Researcher: The target is a DUF6942 family protein from Saccharospirillum: MFSLSGLGDRSPLLVVCTPHRPPGIQSDRSKGVLPLVRNQLEQLTQAGGNHWRKIFNLYAKLLHGLTPLEPDWQTCREQRLLQTDSACALVFEQKWIPEPGQLCIVMGQTYGRSLGWMANDQVLPAEHPFVQHPEQAVIVTPYFDYRQLSNARLTSLVQLIAGEHPHWLTAFSKRSHQFSADN

The starting minibinder is: MSIDPEKAKEIFKDFFENSDDDDSDEDLKAFLALLKKKGQPDVEGVYPPKDPDDLGVGYAVLVKKGKDRVNVDLYFDLKKGKYGYEVRPAKDLQ

Computed backbone of the complex, before any changes:
Amino acid sequence: MFSLSGLGDRSPLLVVCTPHRPPGIQSDRSKGVLPLVRNQLEQLTQAGGNHWRKIFNLYAKLLHGLTPLEPDWQTCREQRLLQTDSACALVFEQKWIPEPGQLCIVMGQTYGRSLGWMANDQVLPAEHPFVQHPEQAVIVTPYFDYRQLSNARLTSLVQLIAGEHPHWLTAFSKRSHQFSADN
Amino acid sequence: MSIDPEKAKEIFKDFFENSDDDDSDEDLKAFLALLKKKGQPDVEGVYPPKDPDDLGVGYAVLVKKGKDRVNVDLYFDLKKGKYGYEVRPAKDLQ
């Protein structure tokens, strides 16, 4: 049996890490990260159910919030999210060590602790539910469901990234504008 | 008991599978109304999960009957891929 490492751009600057993998994705002969193509998200949502739809919707909202190139996040989801040259990836069930220039988002404090990104006794603060690693470009967030990562909290996450990682955001924005110009 | 947790779990499953995820506050209100419509009239409130990183996603449901209160967590277990519930004393509310 072959397992994909993730979905999205194979040269990402933004890497979102999840403790789960969507069902129904086959990779007969390839490893690593699989770029999405037009309409493939709909197929993944049908196979993975509504909880995967919510993950992709929240990721699209994050991506659009960081670089608002489309009229809305739904357009971002369909036209940019997790595609070749989009600079974003979603990785499954593994500890991803950010390479230079990357920022990693780890969804969930239980997962963040299990990967060693948070101390076992550390919790996401109720008023500002994000923990940044002191040495690596890693942020632990609530799980990607709007019941845990509301629109208000997602706005706070975008503001946190812009304030604490401004050089990364500049580079990410440049890559995102290049994607938009080429597509 | 003023709530049937198994029925409430099934109502949550249908809601979770079909919900609009644009506004969490409107979602809470819609789910509360749905519980009351579907035969769970003693539900007083619906709240976000107490811990932001439970191994499941769902709602905490406050059920009040007279002076007694019970908290029912309704969730989708992300690890097992199954819906479940847990009944808790009201002192754990919020």

Modeller: All structures and binding outcomes here are computed predictions, with no measurements behind them.

Researcher: The first round changes the binder's E to K at position 17 and D to Y at position 22. What happens?

Modeller: E17 grazes target N50, while D22 rests against target W73 and hydrogen-bonds through its backbone to N151. Predicted binding is weaker, so the start remains the working design. The variant has no reliable pose, but both replacements remove negative charge, which may suit this lysine- and arginine-rich site poorly.

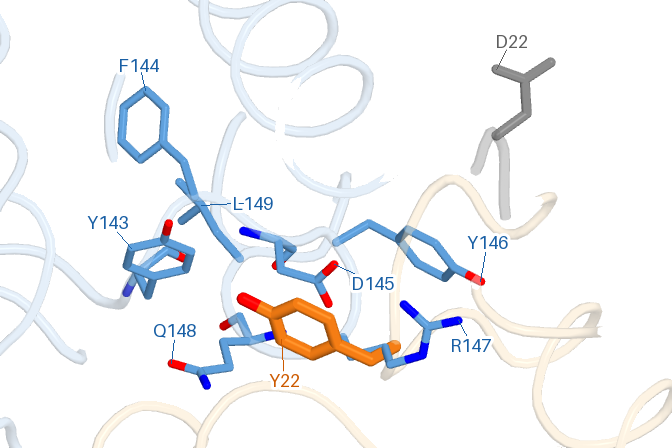
D to Y at position 22 is overlaid on the earlier pose near target Y146 and R147, with the old side chain gray, the new orange and target residues blue. Throughout, dashed lines are the polar contacts of just the one model drawn; the text follows the consensus of the predictions, so the two can differ.

Researcher: What about D to S at position 23 with D to I at position 27?

Modeller: D23 brushes target N151, and D27 packs against and hydrogen-bonds to target Y146. The pair weakens predicted binding and is dropped. Its placement is uncertain, though isoleucine's inability to make that side-chain bond could contribute.

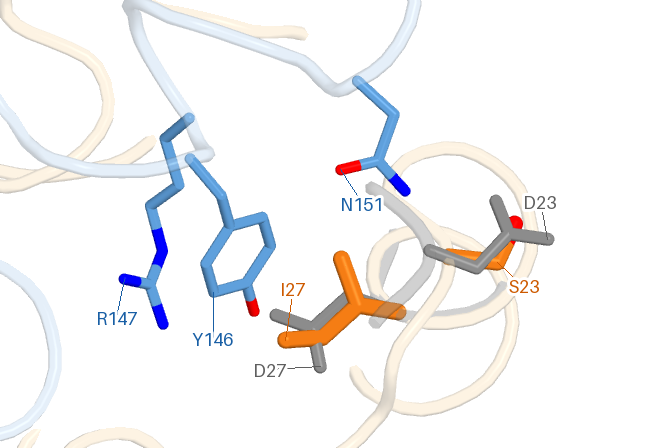
D to I at position 27 and D to S at position 23 are overlaid on the earlier pose near target Y146 and N151.

Researcher: And L to A at position 28, P to G at position 52 and G to K at position 56?

Modeller: L28 has no steady partner, P52 makes a backbone hydrogen bond to target Q148, and G56 just reaches that residue. Predicted binding is stronger, and all three enter the working design. The new residues touch little, but binder P48 now meets target R147, and the backbones of binder D51 and D53 bond to target Q109 and Q148. A few packing contacts disappear. The loop may settle differently, though no single replacement can take credit.

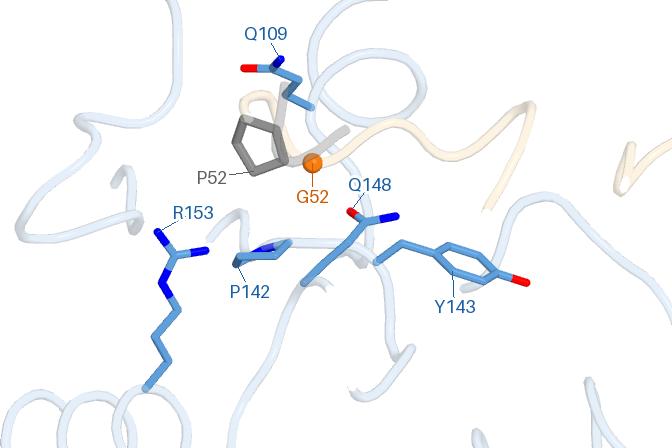
P to G at position 52 appears with target Q109, Y143 and Q148.

Researcher: How do D to Q at position 25 and V to Y at position 57 fare?

Modeller: D25 skims target S150 and N151, while V57 sits against target Y143 and D145. Predicted binding is much weaker, and neither is kept. No dependable pose emerges; tyrosine may be too large for valine's space.

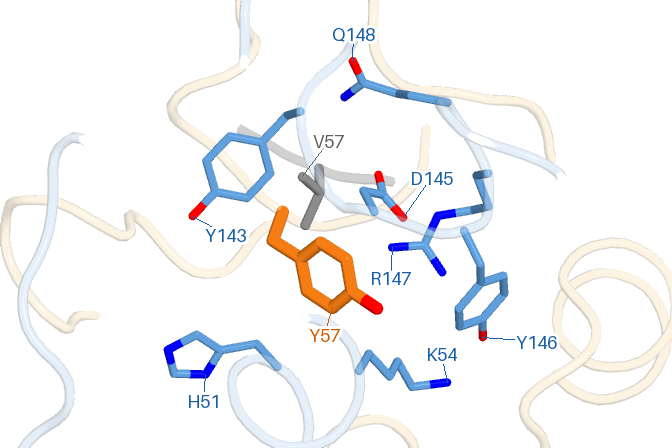
V to Y at position 57 is shown with target Y143, D145 and R147.

Researcher: Take E to T at position 17, P to D at position 48 and D to Q at position 53.

Modeller: E17 lightly touches target N50, P48 leans on target R147, and D53's backbone bonds to target Q148. This set is dropped, with far weaker predicted binding. There is no trustworthy pose, but changing two contacting loop residues might disturb the loop's shape.

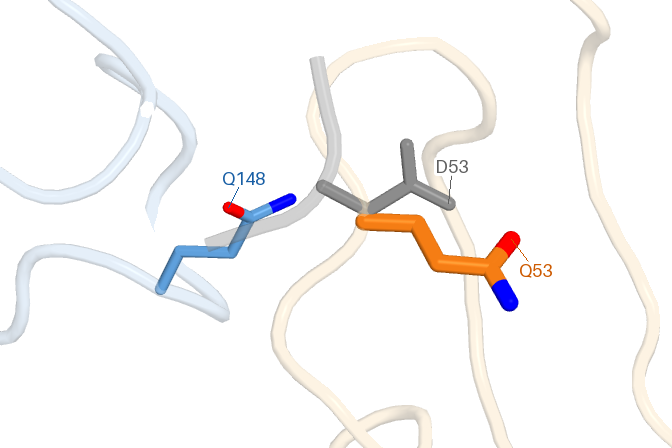
D to Q at position 53 appears beside target Q148.

Researcher: What does G to F at position 52 do alone?

Modeller: G52 makes only glancing contacts, including target Q109, Y143 and Q148. Predicted binding becomes stronger, so F52 joins the working design. The ring hardly reaches Q148. Binder D22 gains a backbone bond to target N151, while binder D51 loses its bond to target Q109. These contacts do not explain the gain.

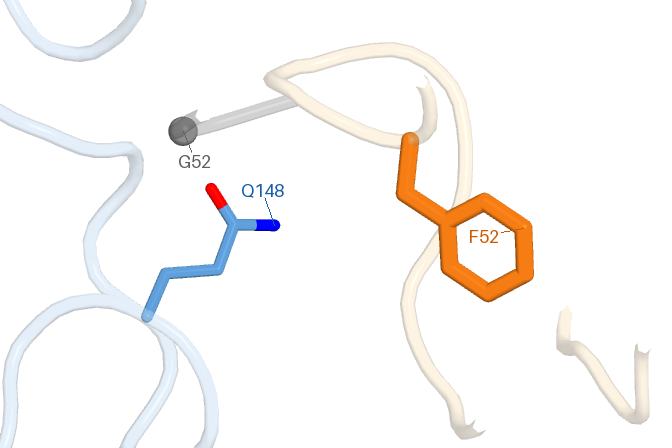
G to F at position 52 appears by target Q148, with the old binder overlaid on the new pose.

Researcher: And D to L at position 54?

Modeller: D54 nestles among target P19, G108, T110 and Y143. Its backbone bonds to target H20, and its side chain to the backbone of Y111. Predicted binding is far weaker, so aspartate stays. The variant cannot be placed reliably, but leucine probably fails to satisfy a polar niche suited to a small carboxylate.

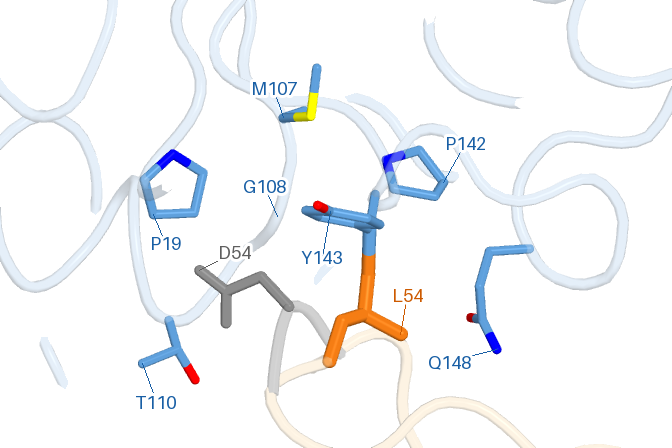
D to L at position 54 is shown among target P19, G108, T110 and Y143.

Researcher: What follows from F to A at position 16 and D to T at position 22?

Modeller: F16 lies against target H51, K54 and R147, with a backbone bond to N50. D22 touches target W73, with backbone bonds to K61 and N151. The result is weaker predicted binding, and both are discarded. A16 makes only backbone bonds, to target N50 and K54, and T22 merely grazes target Y146 and N151. Lost packing at either position could be responsible.

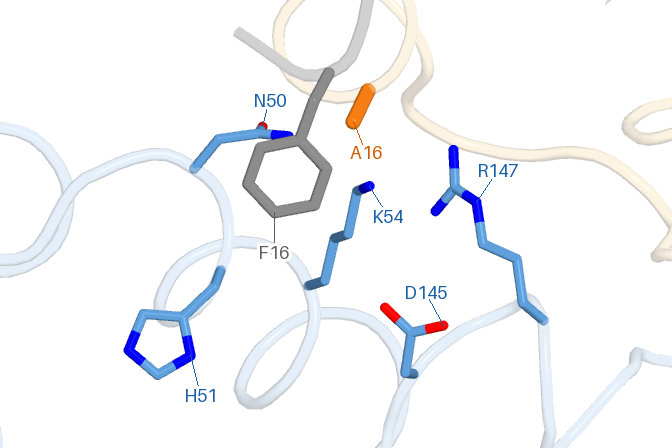
F to A at position 16 appears with target N50, H51, K54 and R147.

Researcher: How about D to E at position 20 with Y to F at position 59?

Modeller: D20 forms a salt bridge with target R53, and Y59 rests on target R147. Predicted binding comes out weaker, leaving the working design unchanged. F59 keeps the packing, but E20 has no steady partner, and binder D22 loses its bond to target N151. The missing salt bridge is a plausible cause, though the missing hydroxyl may also matter.

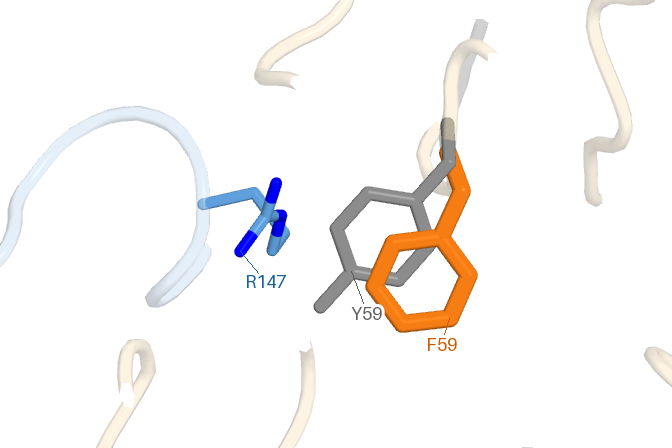
Y to F at position 59 is shown beside target R147.

Researcher: And K to I at position 50?

Modeller: K50 has no lasting contact with the target. Predicted binding is much weaker, so lysine is retained. Isoleucine has no lasting contact either, leaving the drop unexplained.

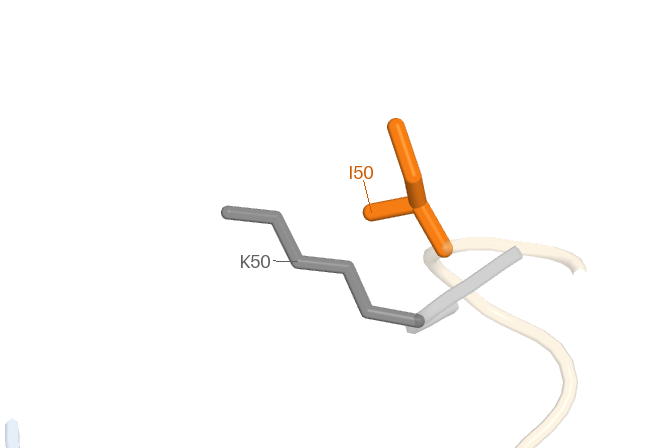
K to I at position 50 is shown with no target residue near enough to draw.

Researcher: Consider D to F at position 21, D to K at position 54 and Y to D at position 59.

Modeller: D21 pairs with the charge of target K54 and touches Y146. D54 occupies its niche by target Y111, and Y59 meets target R147. Together the replacements give far weaker predicted binding, and none is kept. The pose is unresolved. A long, positive side chain probably fits poorly at position 54, but its effect is not isolated.

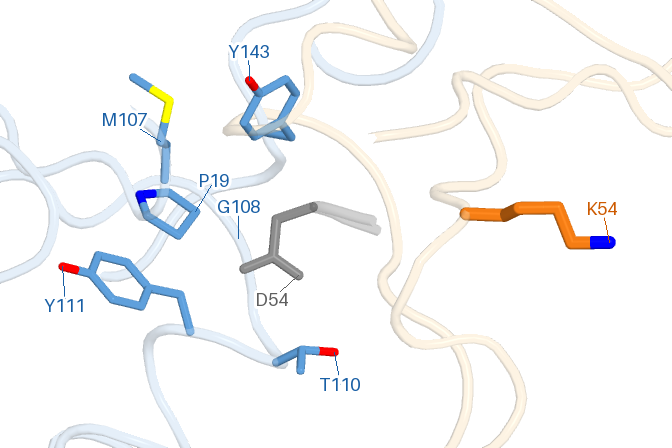
D to K at position 54 is overlaid on the earlier pose near target G108, Y111 and Y143.

Researcher: What about D to V at position 21 and A to W at position 28?

Modeller: D21 still engages target K54 and Y146, while A28 has no steady contact. Predicted binding is much stronger, making this the working design. V21's backbone bonds to target R53 and Y146, and W28 lies against target R147, which binder F16 releases. Binder D22 trades its bond to target N151 for a salt bridge with R53 and hydrogen bonds to N57 and Y146. Tryptophan's broad ring may suit arginine's flat, charged group, and valine may reposition the loop, but their contributions cannot be separated.

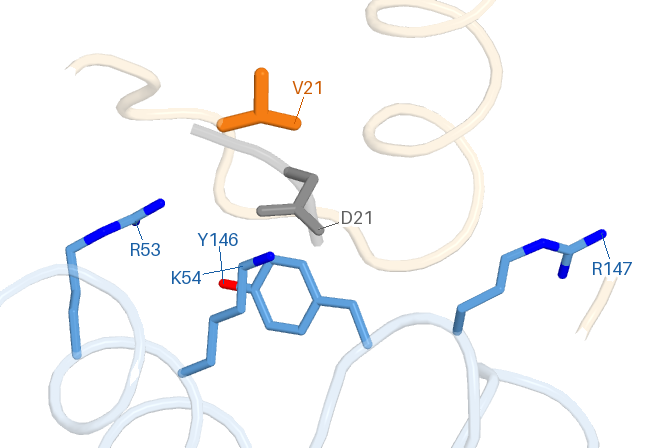
D to V at position 21 appears with target R53, K54 and Y146.

Researcher: Then D to E at position 22, F to Y at position 52 and D to A at position 54?

Modeller: D22 contacts target R53, N57, K61, W73 and Y146. F52 brushes target Q148, and D54 bonds to target H20 and Y111. Predicted binding is far weaker, so the set is dropped. E22 swaps target R53 and N57 for Q74 and R77, and Y52 gains target Q109, L124 and R153. A54 keeps target H20 and Y143 but loses the Y111 bond. The new contacts apparently cannot replace those of the aspartates.

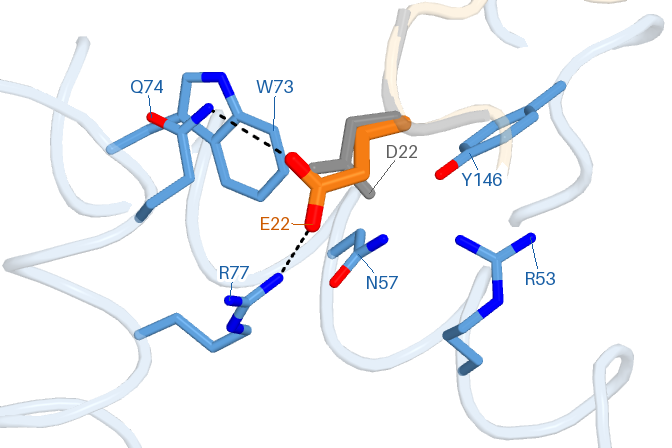
D to E at position 22 is shown with target R53, N57, Q74 and R77.

Researcher: What comes of E to H at position 17, D to F at position 22 and Y to W at position 59?

Modeller: E17 skims target N50, D22 holds its network around target R53, and Y59 touches target R147. Much weaker predicted binding rules this combination out. No convincing pose results, perhaps partly because phenylalanine cannot form D22's salt bridge.

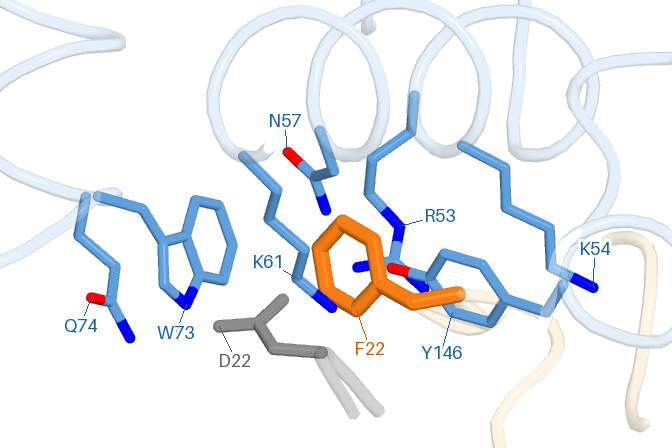
D to F at position 22 is overlaid on the earlier pose near target R53, N57 and W73.

Researcher: And Y to W at position 59 by itself?

Modeller: Y59 packs against target R147 from a binder strand. Predicted binding is weaker, so tyrosine stays. W59 still meets R147, but binder P49 loses that contact, and binder S24 and D25 alter their contacts around target S150 and N151. The larger ring may shift the fit. This milder loss suggests that the previous round's other replacements added harm.

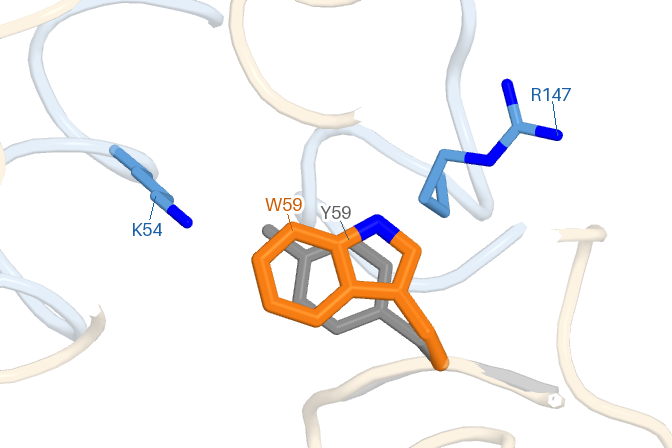
Y to W at position 59 appears with target K54 and R147.

Researcher: How do L to F at position 55 and V to G at position 57 compare?

Modeller: L55 has no regular partner, while V57 rests on target Y143 and D145. They make predicted binding much weaker and are not carried forward. F55 reaches target H20, but G57 only grazes the target, and binder V21 and D22 lose their bonds to target R53. Despite some gains elsewhere, removing valine's support may unsettle the interface.

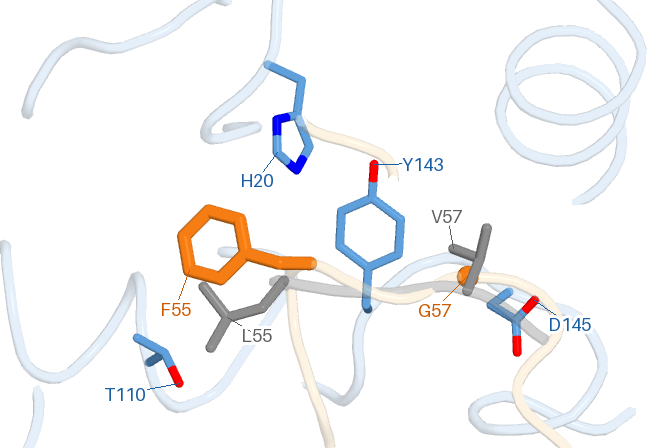
V to G at position 57 and L to F at position 55 appear with target H20, Y143 and D145.

Researcher: What about Y to Q at position 47 with L to H at position 78?

Modeller: Y47 just reaches target R147, and L78 tucks against target H20, H51 and Y143. Predicted binding turns far weaker, and the working design stands. The pose is uncertain, but those rings may prefer nonpolar leucine to histidine.

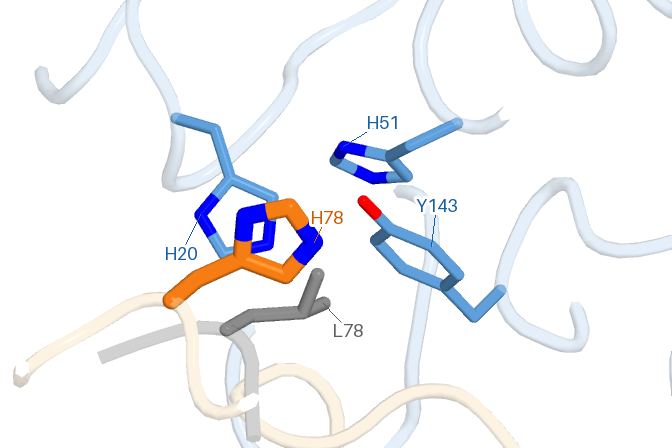
L to H at position 78 is shown among target H20, H51 and Y143.

Researcher: And D to I at position 23, P to H at position 49 and D to M at position 54?

Modeller: D23 hydrogen-bonds to target N151, P49 touches target R147, and D54 bonds to target H20 and Y111. With much weaker predicted binding, all three are discarded. No reliable pose is available, though losing the aspartates' side-chain hydrogen bonds is a likely contributor.

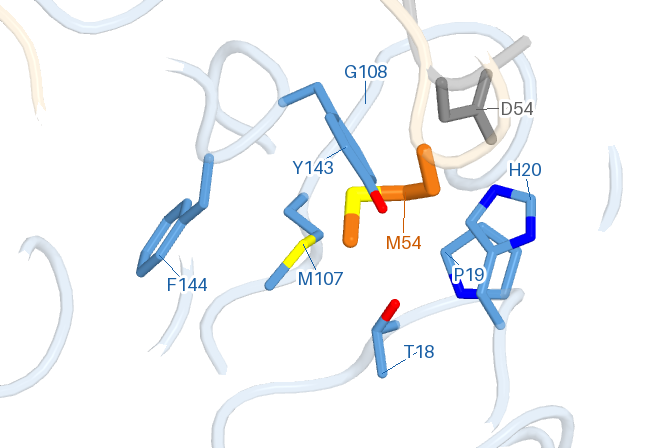
D to M at position 54 is overlaid on the earlier pose near target P19, H20 and Y143.

Researcher: Which design ranks best overall?

Modeller: The design from round twelve, carrying V21, W28, F52 and K56, has much stronger predicted binding than the start and a confidently modelled interface: MSIDPEKAKEIFKDFFENSDVDDSDEDWKAFLALLKKKGQPDVEGVYPPKDFDDLKVGYAVLVKKGKDRVNVDLYFDLKKGKYGYEVRPAKDLQ

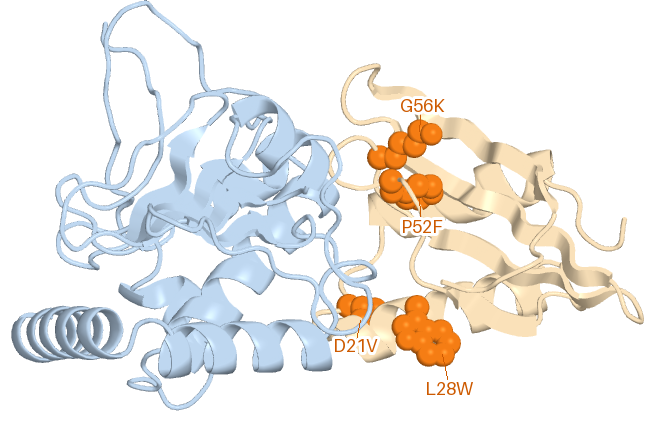
The final complex shows the target in pale blue and the binder in pale orange, with side chains that differ from the start as orange spheres.

Researcher: What does this target want from a binder?

Modeller: The predictions favor short acidic side chains at two sites: binder D54 against the backbone of target Y111, and binder D22 beside target R53 and N57. Binder D27 and D53 add polar contacts with target K54 and T110. Nonpolar packing comes from binder F16, V57 and L78 across target H20, H51 and Y143, while binder W28, P48, P49 and Y59 surround target R147.

They also favor valine at binder position 21 together with tryptophan at 28, and phenylalanine over glycine at 52. Single replacements argue against leucine at 54, isoleucine at 50 and tryptophan at 59. Combined replacements suggest, less directly, avoiding a much larger or smaller residue at 57, a polar one at 78, or the loss of aspartate at 22.